# Design review: an antibody Fv against a MORN repeat variant

The target is a bacterial MORN repeat variant: MLEKKEYANGQKVYELEDNVLTYFYEDATVKAKGPFVEDKMEGEWVFYRKTGDLWQVGHFKDNQKHGRWLRYSRDGEVEYDEHFENGKLLKKK

The starting Fv, numbered sequentially along each chain: VH: QVQLVQSGAEVKKPGSSVKVSCKASGYKFTSYAINWVRQAPGQGLEYLGIINPSDGKTNYNEKFKGRVTITADKSTSTAYMELSSLRSEDTAVYYCARTIPWVFYYSIDFGVWGQGTMVTVSS VL: DVVMTQSPLSLPVTLGQPASISCRSSQSLRNRRTPQRLYWFQQRPGQSPRRLIYQISSRDSGVPDRFSGSGSGTDFTLKISRVEAEDVGVYYCMQGTYYPATFGQGTKLEIK

The two are predicted to dock like this:
Amino acid sequence: MLEKKEYANGQKVYELEDNVLTYFYEDATVKAKGPFVEDKMEGEWVFYRKTGDLWQVGHFKDNQKHGRWLRYSRDGEVEYDEHFENGKLLKKK
Amino acid sequence: QVQLVQSGAEVKKPGSSVKVSCKASGYKFTSYAINWVRQAPGQGLEYLGIINPSDGKTNYNEKFKGRVTITADKSTSTAYMELSSLRSEDTAVYYCARTIPWVFYYSIDFGVWGQGTMVTVSS
Amino acid sequence: DVVMTQSPLSLPVTLGQPASISCRSSQSLRNRRTPQRLYWFQQRPGQSPRRLIYQISSRDSGVPDRFSGSGSGTDFTLKISRVEAEDVGVYYCMQGTYYPATFGQGTKLEIK
Repeated sequence: MLEKKEYANGQKVYELEDNVLTYFYEDATVKAKGPFVEDKMEGEWVFYRKTGDLWQVGHFKDNQKHGRWLRYSRDGEVEYDEHFENGKLLKKK
Repeated sequence: QVQLVQSGAEVKKPGSSVKVSCKASGYKFTSYAINWVRQAPGQGLEYLGIINPSDGKTNYNEKFKGRVTITADKSTSTAYMELSSLRSEDTAVYYCARTIPWVFYYSIDFGVWGQGTMVTVSS
Repeated sequence: DVVMTQSPLSLPVTLGQPASISCRSSQSLRNRRTPQRLYWFQQRPGQSPRRLIYQISSRDSGVPDRFSGSGSGTDFTLKISRVEAEDVGVYYCMQGTYYPATFGQGTKLEIK
């Protein structure tokens, strides 16, 4: 269960609506967004820079990193690309 | 175990309507969205629309807007797709598929599928 | 709508040999606000589709490592390193970056 949380300026830190959890920066721009199912992060989550550009895409299962996690440079190039299983980084071969 | 079980095959005349059911089990029905797609004989897959059972919100492929209606009954854990003004081109297998709750841009990942329902439209 | 074009549409392959399927989108799936949501599905004869690959190249759970995906922008590829009898079926790409989701025409893989 999520409790309400606000920044000092009164802006919501996050908002839950219909199994979608949205986190905000202090200026109300979207910081992160993804499914929140039965009080757990699930599936694809997207993370944004303050500029609105995509910073990171990750996957959760049962609140843990699970599946692919990508991070993008400011130029839009992939600079991090890893896979997780139940919160643990999978080693590359 | 997560399952989606669809209603049986239907034969319809042009101009009529068909309503296909999709009964969910093995998970909390209101926690996931339900998509509908179809596959004409010998053809590829075509997306129809999505419903969020928790609030009943839908979004339809514009190609079918005005002819497709997707609904959900929380009490029976069943989603429905109704297609009206049927034409011979609507002959297809219709599938329901569960997805993680939709986020902006309707990120659709189609994790669990129903078995399909053949709808034949002929004069 | 974004049009997804697959080639070849028919792919006869000898058991144990590699297979490669191309998928091309009518517009780039790359943009600064949305991940490239490119999927591959397998539909065995008489069965519902099954998701194989998400996000261009990530295998779903239980998918053998002989399946791999690659590409970016407008050009994407599914490869099977060694075709097995159980791989017979139709393969579809799908984009989920832009609404509505759209599928390729399918590639029928057969053993010759």

Every structure and effect described here is a prediction, and none comes from measurement.

## Round 1

Light-chain Q55L and S58M alter a glutamine lying against target R68 and L70 and a serine hydrogen-bonded to H83. Heavy-chain S54Q and W102G replace residues that graze target D18/N19 and V20, respectively.

The set is predicted to boost binding and becomes the working design. Light-chain L55 meets target V57, H59 and R68, and M58 rests against R68 and H83. Heavy-chain Q54 hydrogen-bonds to target N19, while G102 stays marginal. Leucine plausibly suits its partly nonpolar patch, but no replacement can take sole credit.

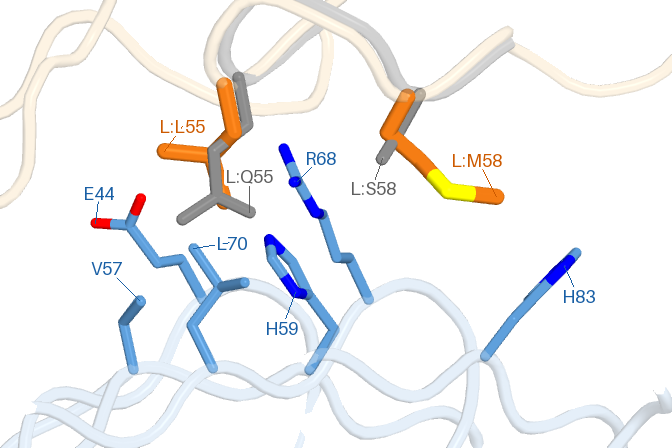
Light-chain Q55L and S58M near target V57, H59, R68 and H83, with old side chains gray, new ones orange and target residues blue. Here and below, any dashes link polar atoms that lie close in one sampled model; only those that persist from model to model count as bonds in the text.

## Round 2

Heavy-chain K28N replaces a lysine resting on target E38, and light-chain R37T an arginine salt-bridged to target E44.

Predicted affinity decreases sharply. The complex cannot be placed reliably, so its contacts are unknown. Removing positive charges beside glutamates is a plausible cause.

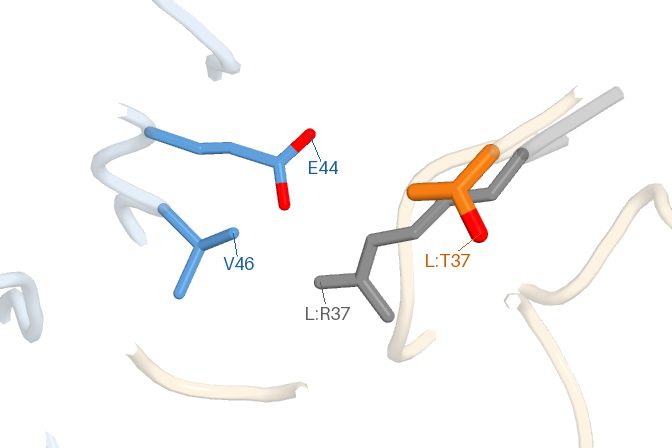
Light-chain R37T near target E44 and V46.

## Round 3

Light-chain R32Y replaces an arginine salt-bridged to target D53 and backbone-bonded to L54. Light-chain L55Y changes the leucine on target V57, H59 and R68.

This is a far poorer predicted binder. Y32 keeps the backbone bond but cannot form the salt bridge, while Y55 adds a hydrogen bond to target E44. Lost charge pairing or added bulk may outweigh that gain.

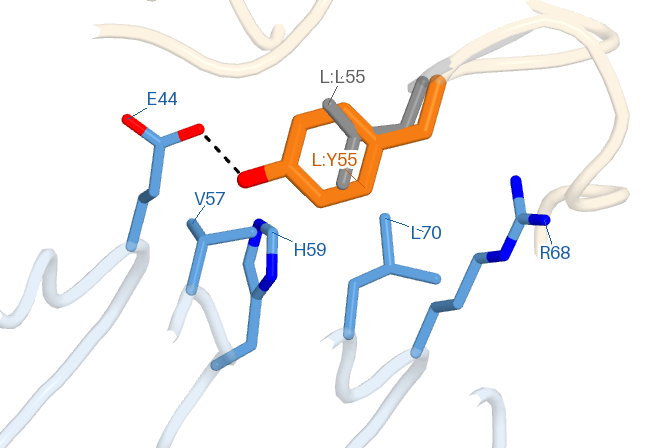
Light-chain L55Y near target E44, V57, H59 and R68.

## Round 4

Heavy-chain P101T changes a proline seated on target N19 and V37. Light-chain Y54A truncates a framework tyrosine that touches target H59 and hydrogen-bonds to the R68 backbone.

The predicted effect is strongly negative. Neither new residue holds a steady contact, and heavy-chain bonds to target E17, N19 and E38 disappear. Both rings probably provide fit, and proline may also brace its loop.

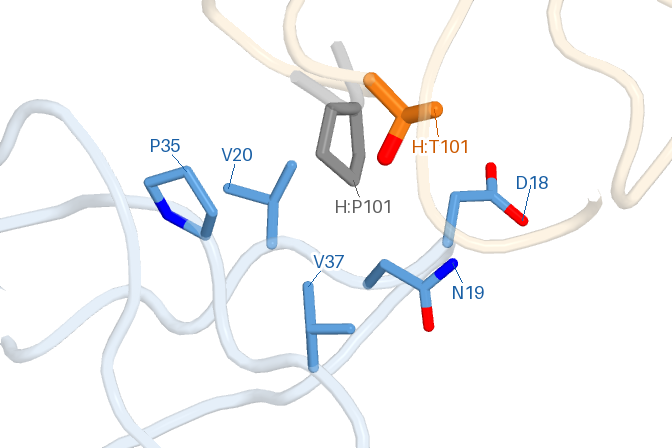
Heavy-chain P101T near target N19, P35 and V37.

## Round 5

Heavy-chain N52Y replaces an asparagine hydrogen-bonded to the target D18 backbone. Light-chain M58S restores serine where methionine lies against target R68 and H83.

The pair is predicted to be helpful and joins the working design. S58 hydrogen-bonds to both R68 and H83, whereas Y52 only brushes D18. A small hydroxyl group seems suited to that polar pair, though its effect is not isolated.

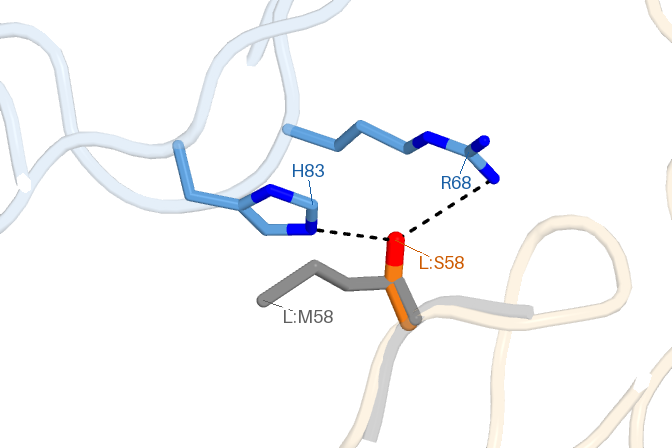
Light-chain M58S near target R68 and H83.

## Round 6

Heavy-chain S31R and F104M replace a serine hydrogen-bonded to target E38 and a phenylalanine resting on target V46.

Together they are predicted to diminish binding greatly. R31 touches E38 without a hydrogen bond or salt bridge, and M104 has no stable partner. Opposite charge apparently cannot substitute for serine's fit, and flexible methionine may cover valine less well than a ring.

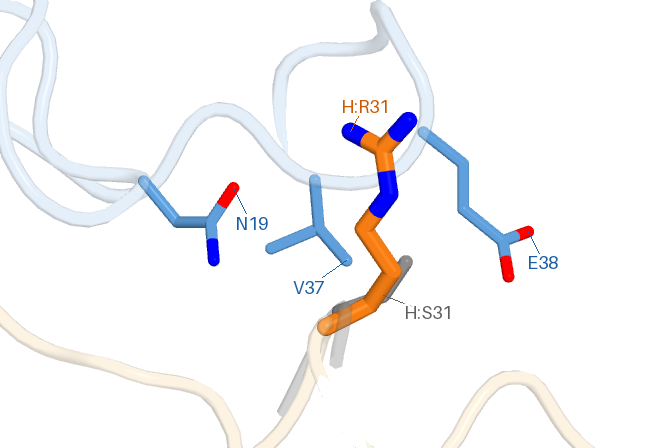
Heavy-chain S31R near target N19, V37 and E38.

## Round 7

Heavy-chain F104I changes the ring on target V46. Light-chain Y54H changes the tyrosine that touches target H59 and R68 and bonds to the latter's backbone.

The pair is predicted to be very harmful. I104 loses steady contact, and H54 merely skims H59. Both side chains are probably too short to reach as their predecessors do.

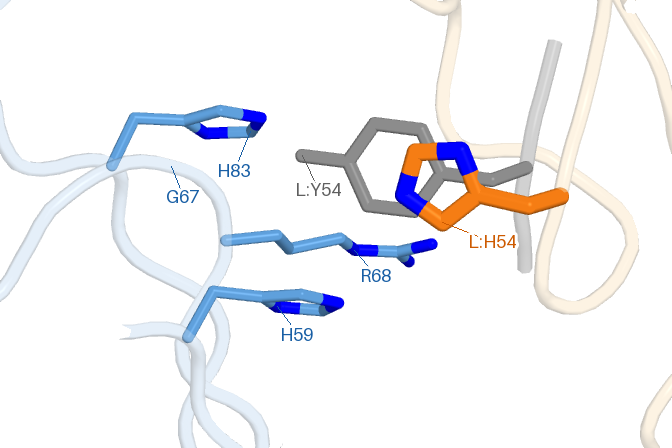
Light-chain Y54H near target H59 and R68.

## Round 8

Heavy-chain Y52F and G102Y alter residues in faint contact with target D18 and V20, respectively.

Predicted affinity decreases. F52 has no lasting contact, and Y102 only grazes target V20 and K33. These marginal contacts explain little, although the lost hydroxyl or glycine's backbone freedom could matter.

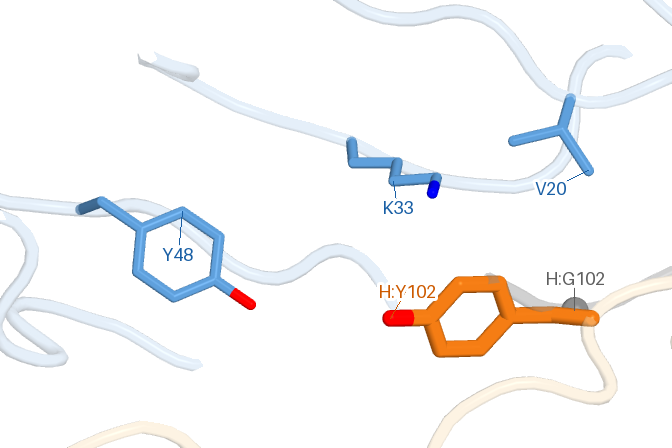
Heavy-chain G102Y near target V20 and K33.

## Round 9

Heavy-chain P101N and F104Y change the proline on target N19 and V37 and the phenylalanine on target V46.

The result is a poorer predicted binder. Y104 retains V46 and adds a hydrogen bond to the target K33 backbone, but N101 shifts to target G43, and heavy-chain S31 releases E38. Losing proline may unsettle the surrounding interface.

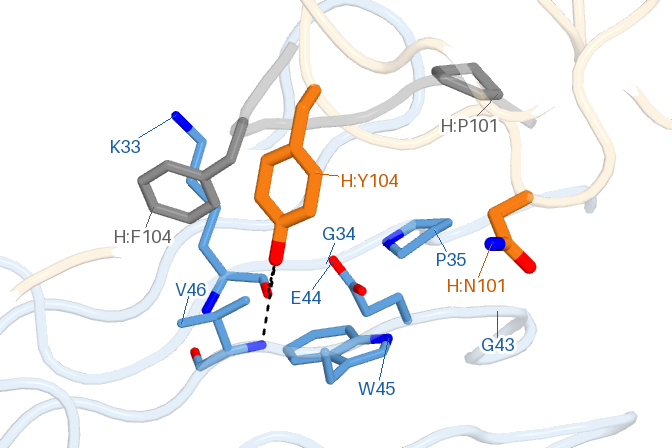
Heavy-chain P101N and F104Y near target K33, G43 and V46, with the old binder laid onto the new pose.

## Round 10

Heavy-chain K28N and P101L alter contacts with target E38 and N19/V37. Light-chain R37Y and L55Q replace the salt-bridge partner of target E44 and the leucine against target R68.

The predicted effect is large and negative. Heavy-chain N28 scarcely reaches E38, and L101 trades V37 for target P35. Light-chain Y37 hydrogen-bonds to E44, while Q55 keeps only its backbone bond to R68. As in round 2, lost positive charge may contribute.

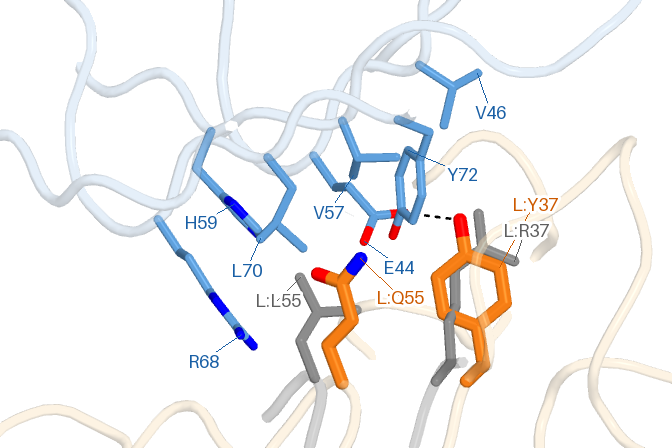
Light-chain L55Q and R37Y near target E44, V57 and R68.

## Round 11

Heavy-chain S31T and D55P replace the serine bonded to target E38 and an aspartate near the like-charged target D18. Light-chain R33S and P35A alter an arginine bonded to the target G52 backbone and a proline on target L54 and V57.

Predicted affinity decreases steeply. Heavy-chain T31 loses steady contact, and P55 brushes target N19. Light-chain S33 exchanges G52 for a backbone bond to target Y48, and A35 retains only V57. These losses probably outweigh any relief from charge repulsion.

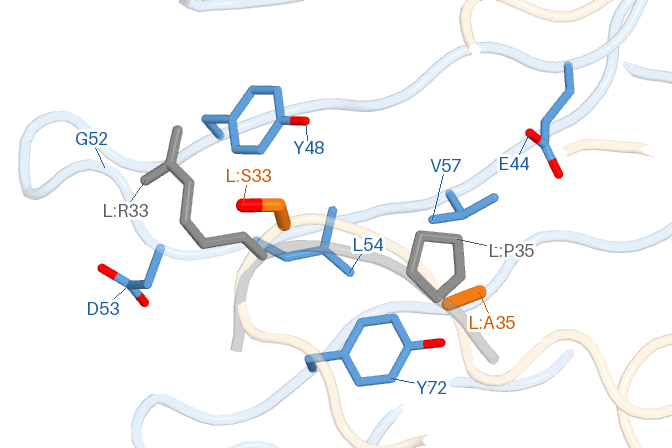
Light-chain P35A and R33S near target Y48, G52, L54 and V57.

## Round 12

Light-chain R32K changes an arginine that now bonds to the backbones of target L54 and R74 and touches D75. Light-chain L55Q replaces the leucine against target R68.

The combination is predicted to diminish binding. K32 preserves only the backbone bond to L54, while Q55 keeps R68 and adds target L70. Charge alone seems insufficient at position 32, where arginine offers longer reach and more hydrogen-bond donors.

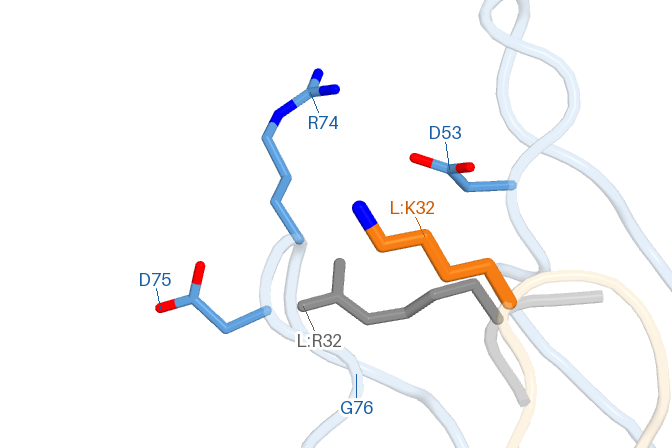
Light-chain R32K near target D53, R74 and D75.

## Round 13

Heavy-chain T30L and V103L alter a threonine backbone-bonded to target N19 and a valine on target V20, K33 and G34. Light-chain R33M and L55Q change the partners of target G52 and R68.

This set is predicted to be severely harmful. Heavy-chain L30 and L103 make only glancing contacts. Light-chain M33 gains target Y48 but loses the hydrogen bond to G52, and Q55 again adds target L70. Leucine may fit poorly where the compact, beta-branched threonine and valine sit.

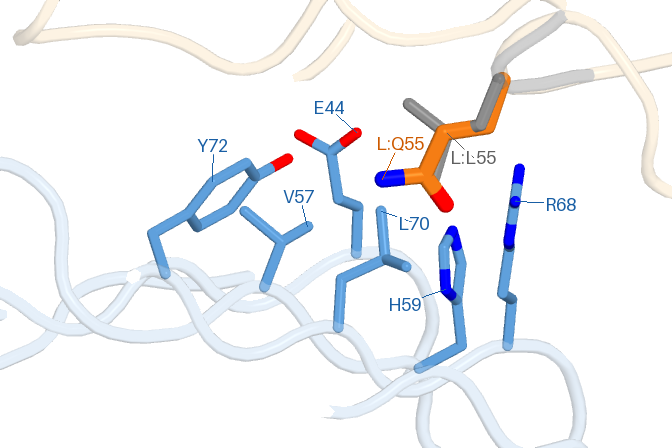
Light-chain L55Q near target H59, R68 and L70.

## Round 14

Heavy-chain S31R and light-chain L55W replace the serine bonded to target E38 and the leucine against target R68.

A much poorer predicted binder results. W55 spreads across target E44, V57, H59, R68 and L70, but R31 moves to target V37, and heavy-chain Y32, I100 and P101 lose contacts. The added bulk may disturb the heavy chain's seating.

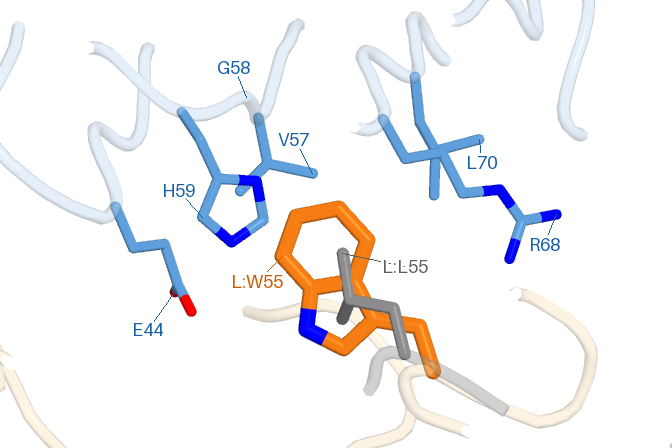
Light-chain L55W near target E44, V57, H59, R68 and L70.

## Round 15

Heavy-chain S31E and light-chain L55F change the same partners of target E38 and R68.

The predicted effect is negative. E31 touches target N19 and bonds to the E38 backbone. F55 covers the same patch as tryptophan, while light-chain R37 loses its packing against target E44. An acid beside E38, or crowding near E44, could offset the broader contact.

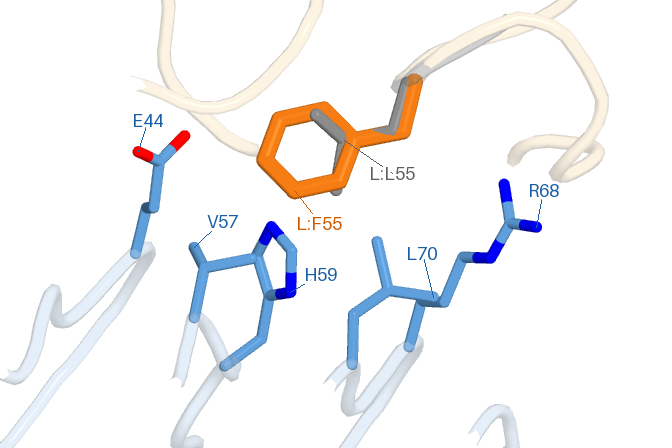
Light-chain L55F near target E44, V57, H59, R68 and L70.

## The resulting design and the target's preferences

The best predicted binder is the working design from round 5, carrying heavy-chain N52Y, S54Q and W102G and light-chain Q55L: VH: QVQLVQSGAEVKKPGSSVKVSCKASGYKFTSYAINWVRQAPGQGLEYLGIIYPQDGKTNYNEKFKGRVTITADKSTSTAYMELSSLRSEDTAVYYCARTIPGVFYYSIDFGVWGQGTMVTVSS VL: DVVMTQSPLSLPVTLGQPASISCRSSQSLRNRRTPQRLYWFQQRPGQSPRRLIYLISSRDSGVPDRFSGSGSGTDFTLKISRVEAEDVGVYYCMQGTYYPATFGQGTKLEIK

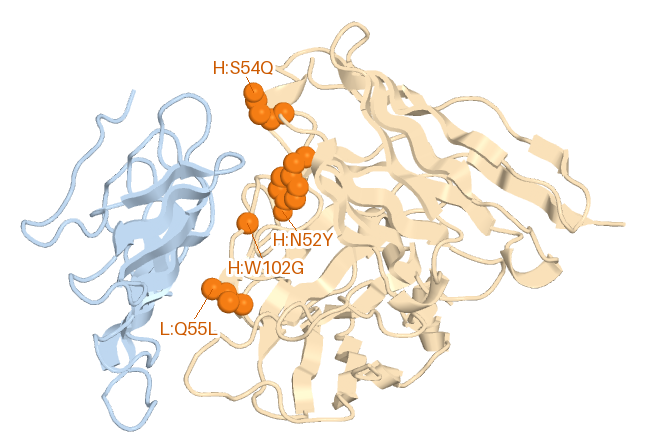
The final complex, with the target pale blue, the binder pale orange and side chains that differ from the start as orange spheres.

Replacements always come in groups here, so preferences at single positions are inferences. On the heavy chain, the predictions favor small polar T30 and S31 beside target N19 and E38, with positive K28 nearby. They also favor rigid P101 against target N19 and V37, glycine at 102, compact V103 against target V20, K33 and G34, and an aromatic ring at 104 over target V46.

On the light chain, the predictions favor arginines: R37 pairs with target E44, while R32 and R33 bond to the target backbone at L54, R74 and G52. Light-chain P35 covers target L54 and V57. Around target H59, R68 and H83, the preferred light-chain set is a long, hydrogen-bonding Y54, a medium-sized nonpolar L55 and a small polar S58.

The predictions disfavor designs that remove those positive charges, shorten the contacting aromatics, enlarge heavy-chain S31, replace heavy-chain P101 or put an aromatic ring at light-chain 55. Extra contact at one position repeatedly fails to raise predicted affinity when established contacts are lost elsewhere.